Researcher: The target is the lysozyme inhibitor LprI-like N-terminal domain-containing protein from Erwinia.

Target sequence: MKNTLLAICLLLPFGAMAQKAPAASTQIDTALQSCLNKETTTKDMSQCYATATQAWDKEMNTQYNALIAKLDSNQQKLMRNAQRDWLKYRDSMANASTTWLSQSQGTISSVTAASQQLVVVKSQALVLKSLKDAGCVDPDGCK

Starting minibinder sequence: QSVITEEEYKILKDQIREIVKKNLPEDSPLIALIKEPSAEAEDFKFVFEQLASDPKYKALYEEYKDFFETALKLLKEYEASQQ

Co-folded model of the target and the binder:
Amino acid sequence: MKNTLLAICLLLPFGAMAQKAPAASTQIDTALQSCLNKETTTKDMSQCYATATQAWDKEMNTQYNALIAKLDSNQQKLMRNAQRDWLKYRDSMANASTTWLSQSQGTISSVTAASQQLVVVKSQALVLKSLKDAGCVDPDGCK
Amino acid sequence: QSVITEEEYKILKDQIREIVKKNLPEDSPLIALIKEPSAEAEDFKFVFEQLASDPKYKALYEEYKDFFETALKLLKEYEASQQ
């Protein structure tokens, strides 16, 4: 039966198998890995991470907007305050980590710093998604 | 006592949103922060501070500085009148 799923591709050209589209987050991470596998310079590898970070910024905004849409006016004010504080944190952490790495790492420090910024942004996107999804555990909150 | 009406308050926020949307990438978290109608003067103030401090957007901030500062004053005065 597993070979039958691969043999369902016999109804299609080889390599054109129908597959479930991956989640947007999986698509971003896969694109990053593909970029890193192709690139050999520190400048180009840093750009791979910057591009992935930009995609995760977009995903974070999607999750933020979806979360905000579930909140009343007072809850929205609290969440906007938290997001402003996170944006300040993001910039402070980037400054602190870049300063430390540039003292110790030479040109590889730009790649390491770029990868750390990606972690910070991706983590916030996942936190906001988790909060948005958690709102459905209360039957009144889901109806 | 506010100098502007509720409708003028909403219009002023939309004018700022249009400037920001026109000049920043669509995936900017600053756009997302001020997108909701409930966004307040403090959220717009944060956006202006971010533009002013970023070398990439400093020229944009300077171009609109007088408008942004005047708008922020009016938004704050309206919100204070609603307490």

Modeller: Every structure and binding outcome here is computed, not measured.

Researcher: What is your verdict on the binder swap E40→Q: a help, a hindrance or neither?

Modeller: A predicted hindrance. E40, in a binder loop, forms a salt bridge with the target's K77. Glutamine is similar in size but uncharged, and only grazes K77 and R80, so the lost charge probably matters. The starting design remains the running best.

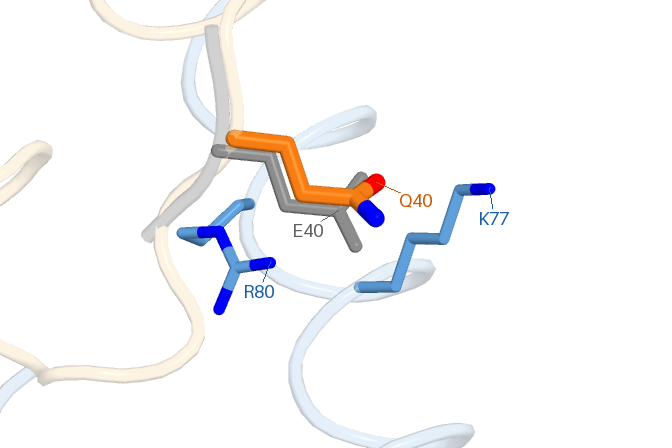
E40→Q beside target K77 and R80, with the old side chain gray, the new one orange and target residues blue. The close-ups each come from a single predicted structure, whose polar contacts are dashed; the text goes by what most predictions agree on, which may be fewer bonds.

Researcher: Following P29→K + L33→I + D43→G, how does the binder compare with the running best?

Modeller: It is predicted to bind far worse, with no reliable placement on the target. In binder helix 2, P29 rests against target M60 and L87, and L33 against R80, Q83 and R84. D43, in helix 3, forms salt bridges with both arginines, which glycine cannot do. Any of these swaps could be responsible.

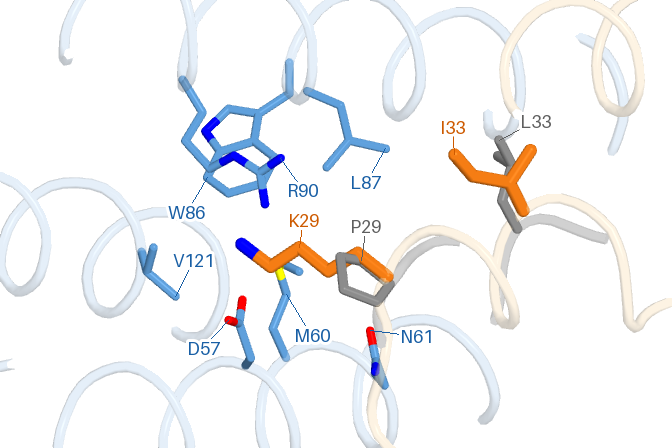
P29→K and L33→I laid onto the earlier pose, near target M60, W86 and L87.

Researcher: Good or bad for binding: E36→D + E42→F?

Modeller: Very bad in the prediction, which finds no trustworthy complex. The binder's loop residue E36 lies against target I68, and E42, in helix 3, against R84. Aspartate shortens the reach, while phenylalanine replaces an acid beside an arginine with a bulky ring. Their effects can't be separated.

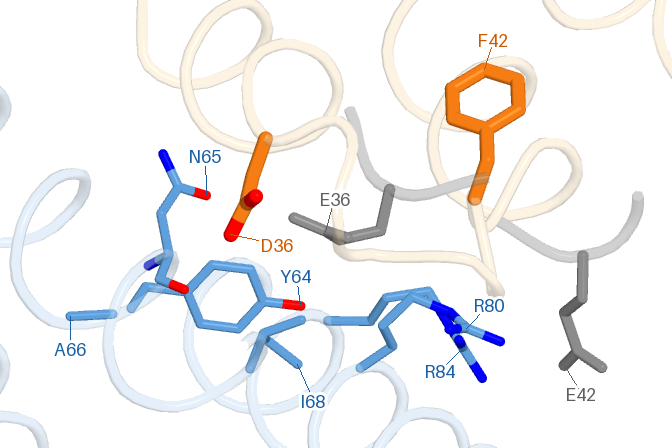
E36→D and E42→F laid onto the earlier pose, near target I68, R80 and R84.

Researcher: Is the binder worse after P29→V + S38→E + F46→Y?

Modeller: Yes, far worse as modelled, and its position becomes uncertain. Besides replacing P29, this removes the loop serine that hydrogen-bonds to target Q76 and R80. It also adds a hydroxyl to the helix 3 ring lying against target R84, L87 and K88. Glutamate may be too long for serine's place, but no swap is isolated.

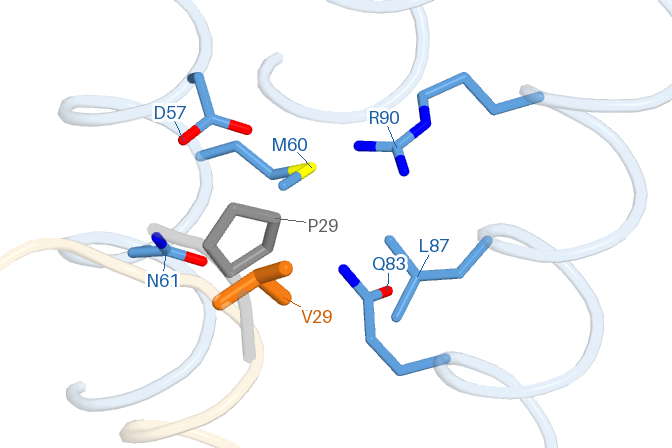
P29→V among target residues including M60, N61 and L87.

Researcher: Does K35→M help, hinder or neither?

Modeller: It is predicted to help, and becomes the running best. K35, in binder helix 2, only brushes target N65, and methionine makes no lasting contact. The binder's E40 switches its salt bridge from target K77 to R80, but the contacts don't clearly explain the gain.

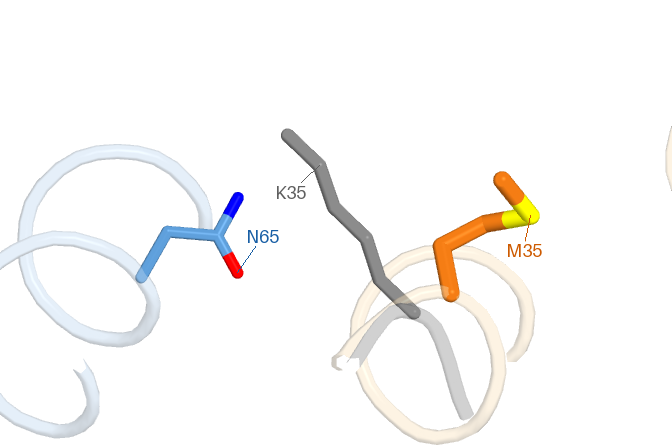
K35→M near target N65.

Researcher: How does E42→Y compare with the running best?

Modeller: Predicted binding is far worse, with no dependable binding mode. This time binder position 42 changes alone. Both designs with an aromatic ring there fare badly, suggesting that the spot beside target R84 suits a flexible acid better.

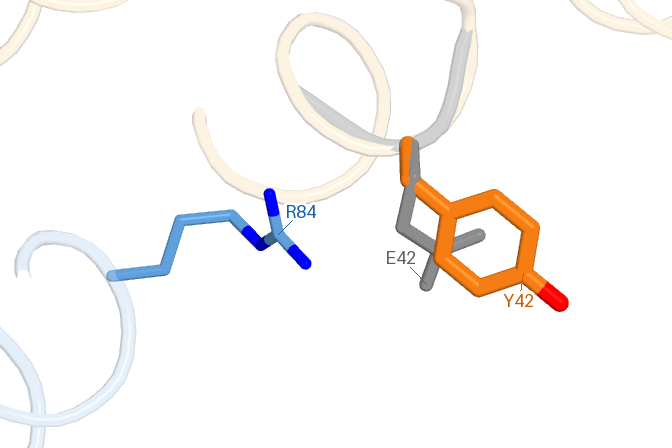
E42→Y laid onto the earlier pose, beside target R84.

Researcher: Is S28→V + F46→L good or bad?

Modeller: Very bad, by prediction, leaving the docking unresolved. The binder's loop residue S28 hydrogen-bonds to target N61 through its backbone, which branched valine might distort. Leucine may cover target L87 and its neighbours less well than F46's flat ring. Either could contribute.

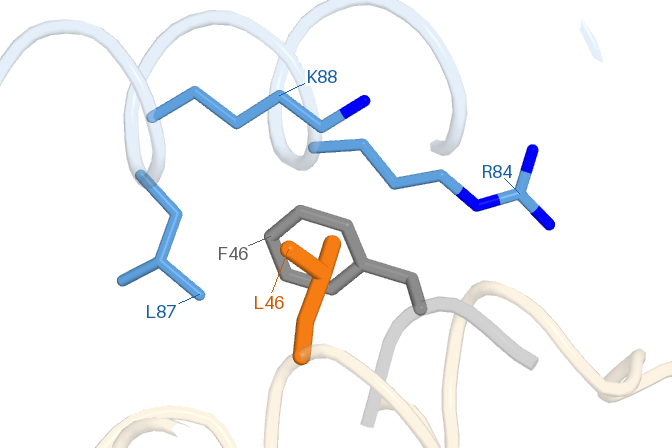
F46→L beside target R84, L87 and K88.

Researcher: Does L33→V leave a worse binder?

Modeller: Yes, a far worse one is predicted, with no convincing fit. In the running best, L33 leans against target R84. Valine is also hydrophobic, but it is shorter and less comfortable in a helix, so reach or helix shape may be at fault.

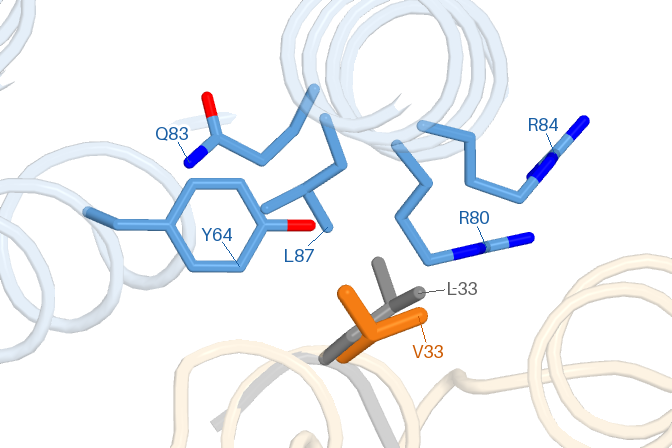
L33→V among target Y64, R80, Q83, R84 and L87.

Researcher: Your verdict on S28→T + P29→K?

Modeller: A large predicted hindrance, and the binder finds no clear seat. S28's backbone bond to target N61 and P29's contacts with D57, M60 and L87 are both at stake. Lysine seems ill suited to that partly greasy patch, though P29 never changes alone.

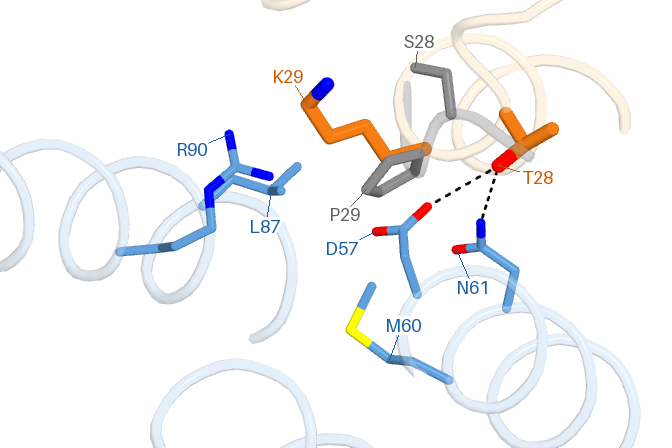
S28→T and P29→K near target D57, M60, N61 and L87.

Researcher: Following A32→S + M35→K, how does the binder compare?

Modeller: It is predicted to bind better, and is the new running best. A32, in binder helix 2, simply touches target N61. Serine hydrogen-bonds to N61 and N65 and nestles against Y64. Restored K35 again brushes N65. Elsewhere, binder E36 gains contact with target Q76, S38 gains S73, E40 returns from R80 to K77, and D27 loses Q54.

This design differs from the start only by A32→S, so serine earns the credit for that overall gain, probably because its small hydroxyl suits the asparagines.

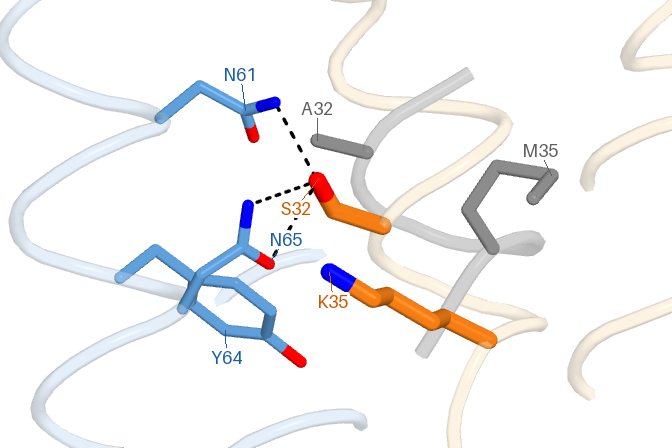
A32→S and M35→K near target N61, Y64 and N65.

Researcher: Good or bad: S32→Q + L33→I + A59→P?

Modeller: Bad, according to the model. Glutamine keeps the hydrogen bond to target N65 and still touches Y64 and N61, but no longer bonds to N61. Isoleucine keeps leucine's contacts with Q83, R84 and L87 but loses R80. Binder position 59 stays off the interface, though proline could disturb helix 4. The loss can't be pinned on one swap.

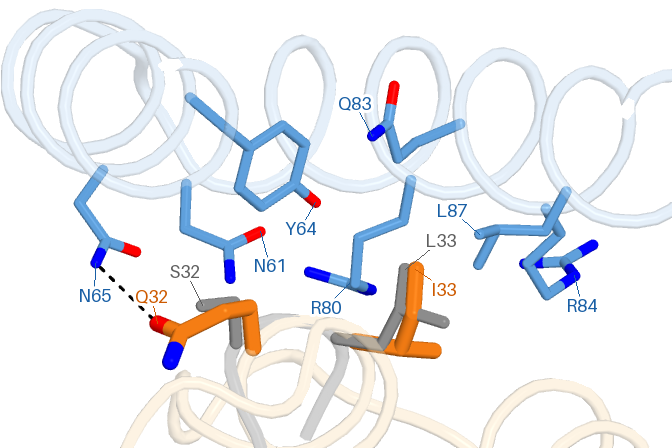
S32→Q and L33→I near target N61, Y64, N65, R80 and R84.

Researcher: Is the binder worse after E8→Q + I11→E + S38→T?

Modeller: No, it is predicted to bind better, and all three swaps carry forward into the running best. Positions 8 and 11, in binder helix 1, make no sustained target contact before or after. Threonine retains serine's hydroxyl, its contact with target S73 and its hydrogen bonds to Q76 and R80, including the backbone bond to R80. These unchanged contacts don't reveal which swap helps.

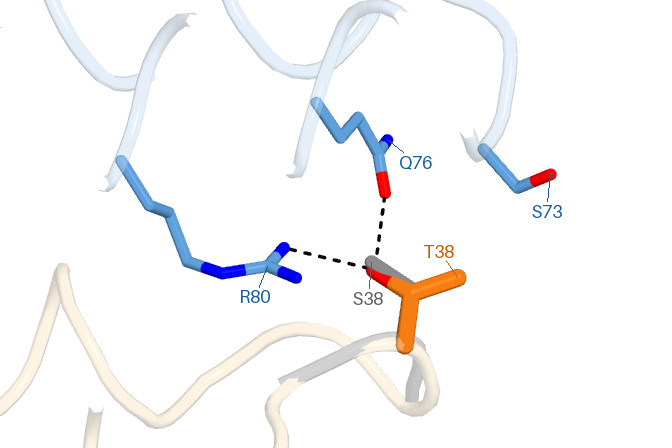
S38→T beside target S73, Q76 and R80.

Researcher: Is E40→N a help, a hindrance or neither?

Modeller: A hindrance in the prediction. The salt bridge to target K77 gives way to glancing contact with K77 and R80, and binder L33 loses touch with target L87. As with glutamine, a neutral amide seems a poor substitute for the acid.

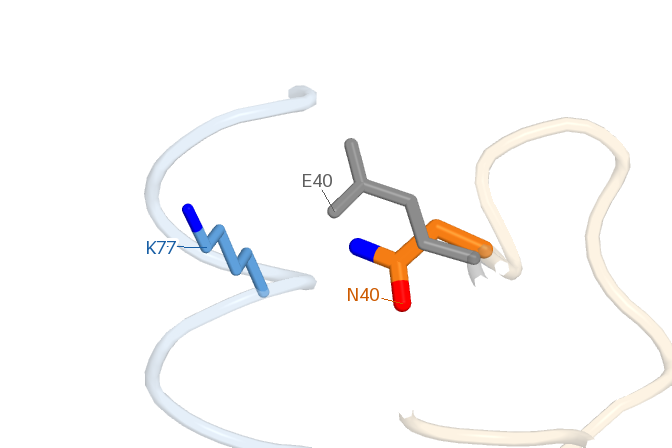
E40→N beside target K77.

Researcher: How does V3→A compare with the running best?

Modeller: Predicted binding is comparable, so the running best stands. Neither side chain engages the target from this loop near the binder's N-terminus, which probably explains why trimming it matters little.

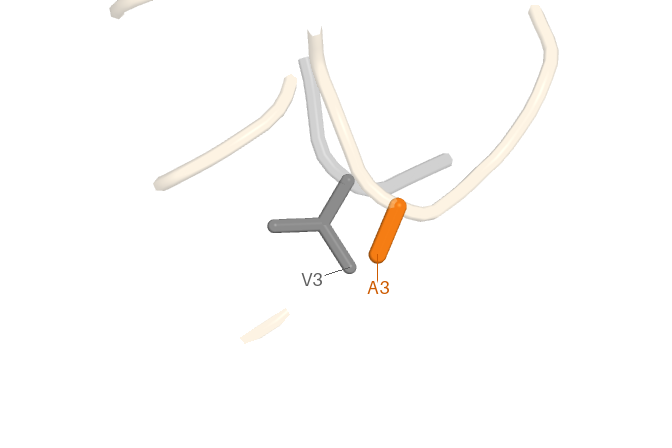
V3→A, with no target residue close enough to be drawn.

Researcher: Good or bad for binding: E40→A?

Modeller: Bad, as computed. Alanine loses the salt bridge to target K77 and offers nothing in its place. Glutamine, asparagine and alanine differ in size but all fall short, pointing to negative charge as the useful feature.

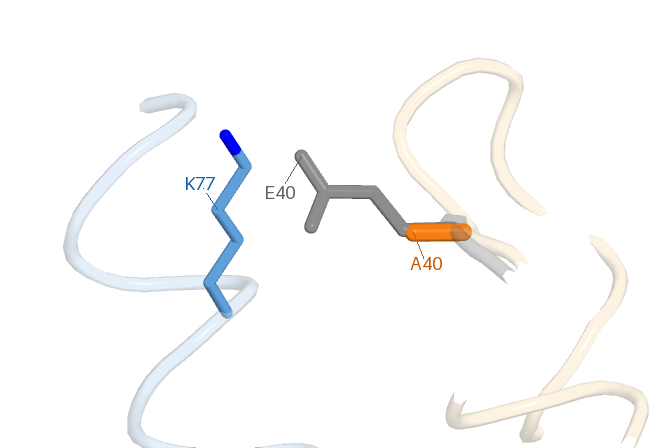
E40→A beside target K77.

Researcher: Is the binder worse after D27→N + K76→Q?

Modeller: No, it is expected to bind about the same, and neither swap is kept. At binder loop position 27, asparagine adds contact with target K58 and preserves the backbone hydrogen bond to N61, which needs no side-chain charge. The binder's position 76, in helix 4, stays clear of the target.

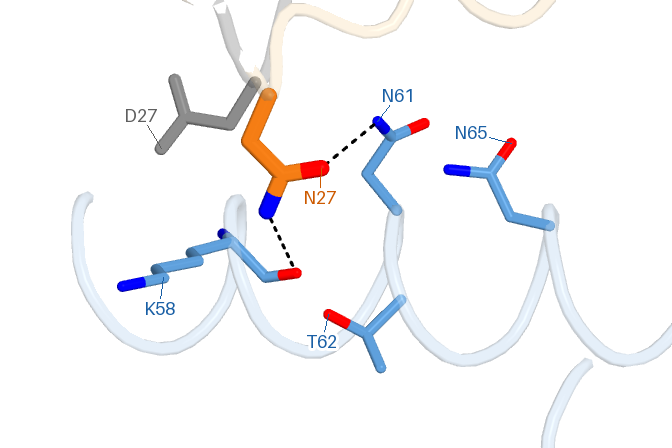
D27→N near target K58, N61, T62 and N65.

Researcher: Which design is best overall?

Modeller: The one carrying E8→Q + I11→E + A32→S + S38→T. It is predicted to bind far better than the start, with a confidently modelled interface.

Final sequence: QSVITEEQYKELKDQIREIVKKNLPEDSPLISLIKEPTAEAEDFKFVFEQLASDPKYKALYEEYKDFFETALKLLKEYEASQQ

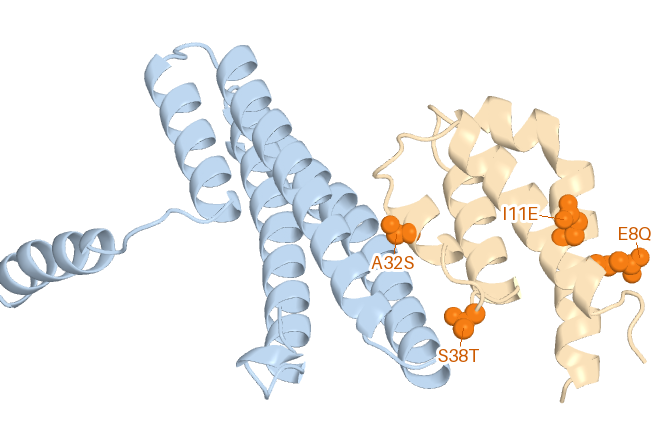
The final complex, with the target pale blue, the binder pale orange and side chains that differ from the start as orange spheres.

Researcher: What does this target want from a binder?

Modeller: The predictions favor acids facing its basic helical surface: binder E40 for target K77, E42 for R84, and D43 for R80 and R84. They favor small hydroxyl side chains too, with binder S32 bonding to target N61 and N65, and T38 to Q76 and R80.

Binder P29, L33 and F46 supply nonpolar contact around target L87, while E36 lies against I68 and Q76, and the backbone at 27 bonds to N61. Of these, only L33 changes alone, so the case for the others is less direct, as it is for D43.

The clearest things to avoid are a neutral residue at binder position 40, an aromatic ring at 42 and valine in place of leucine at 33.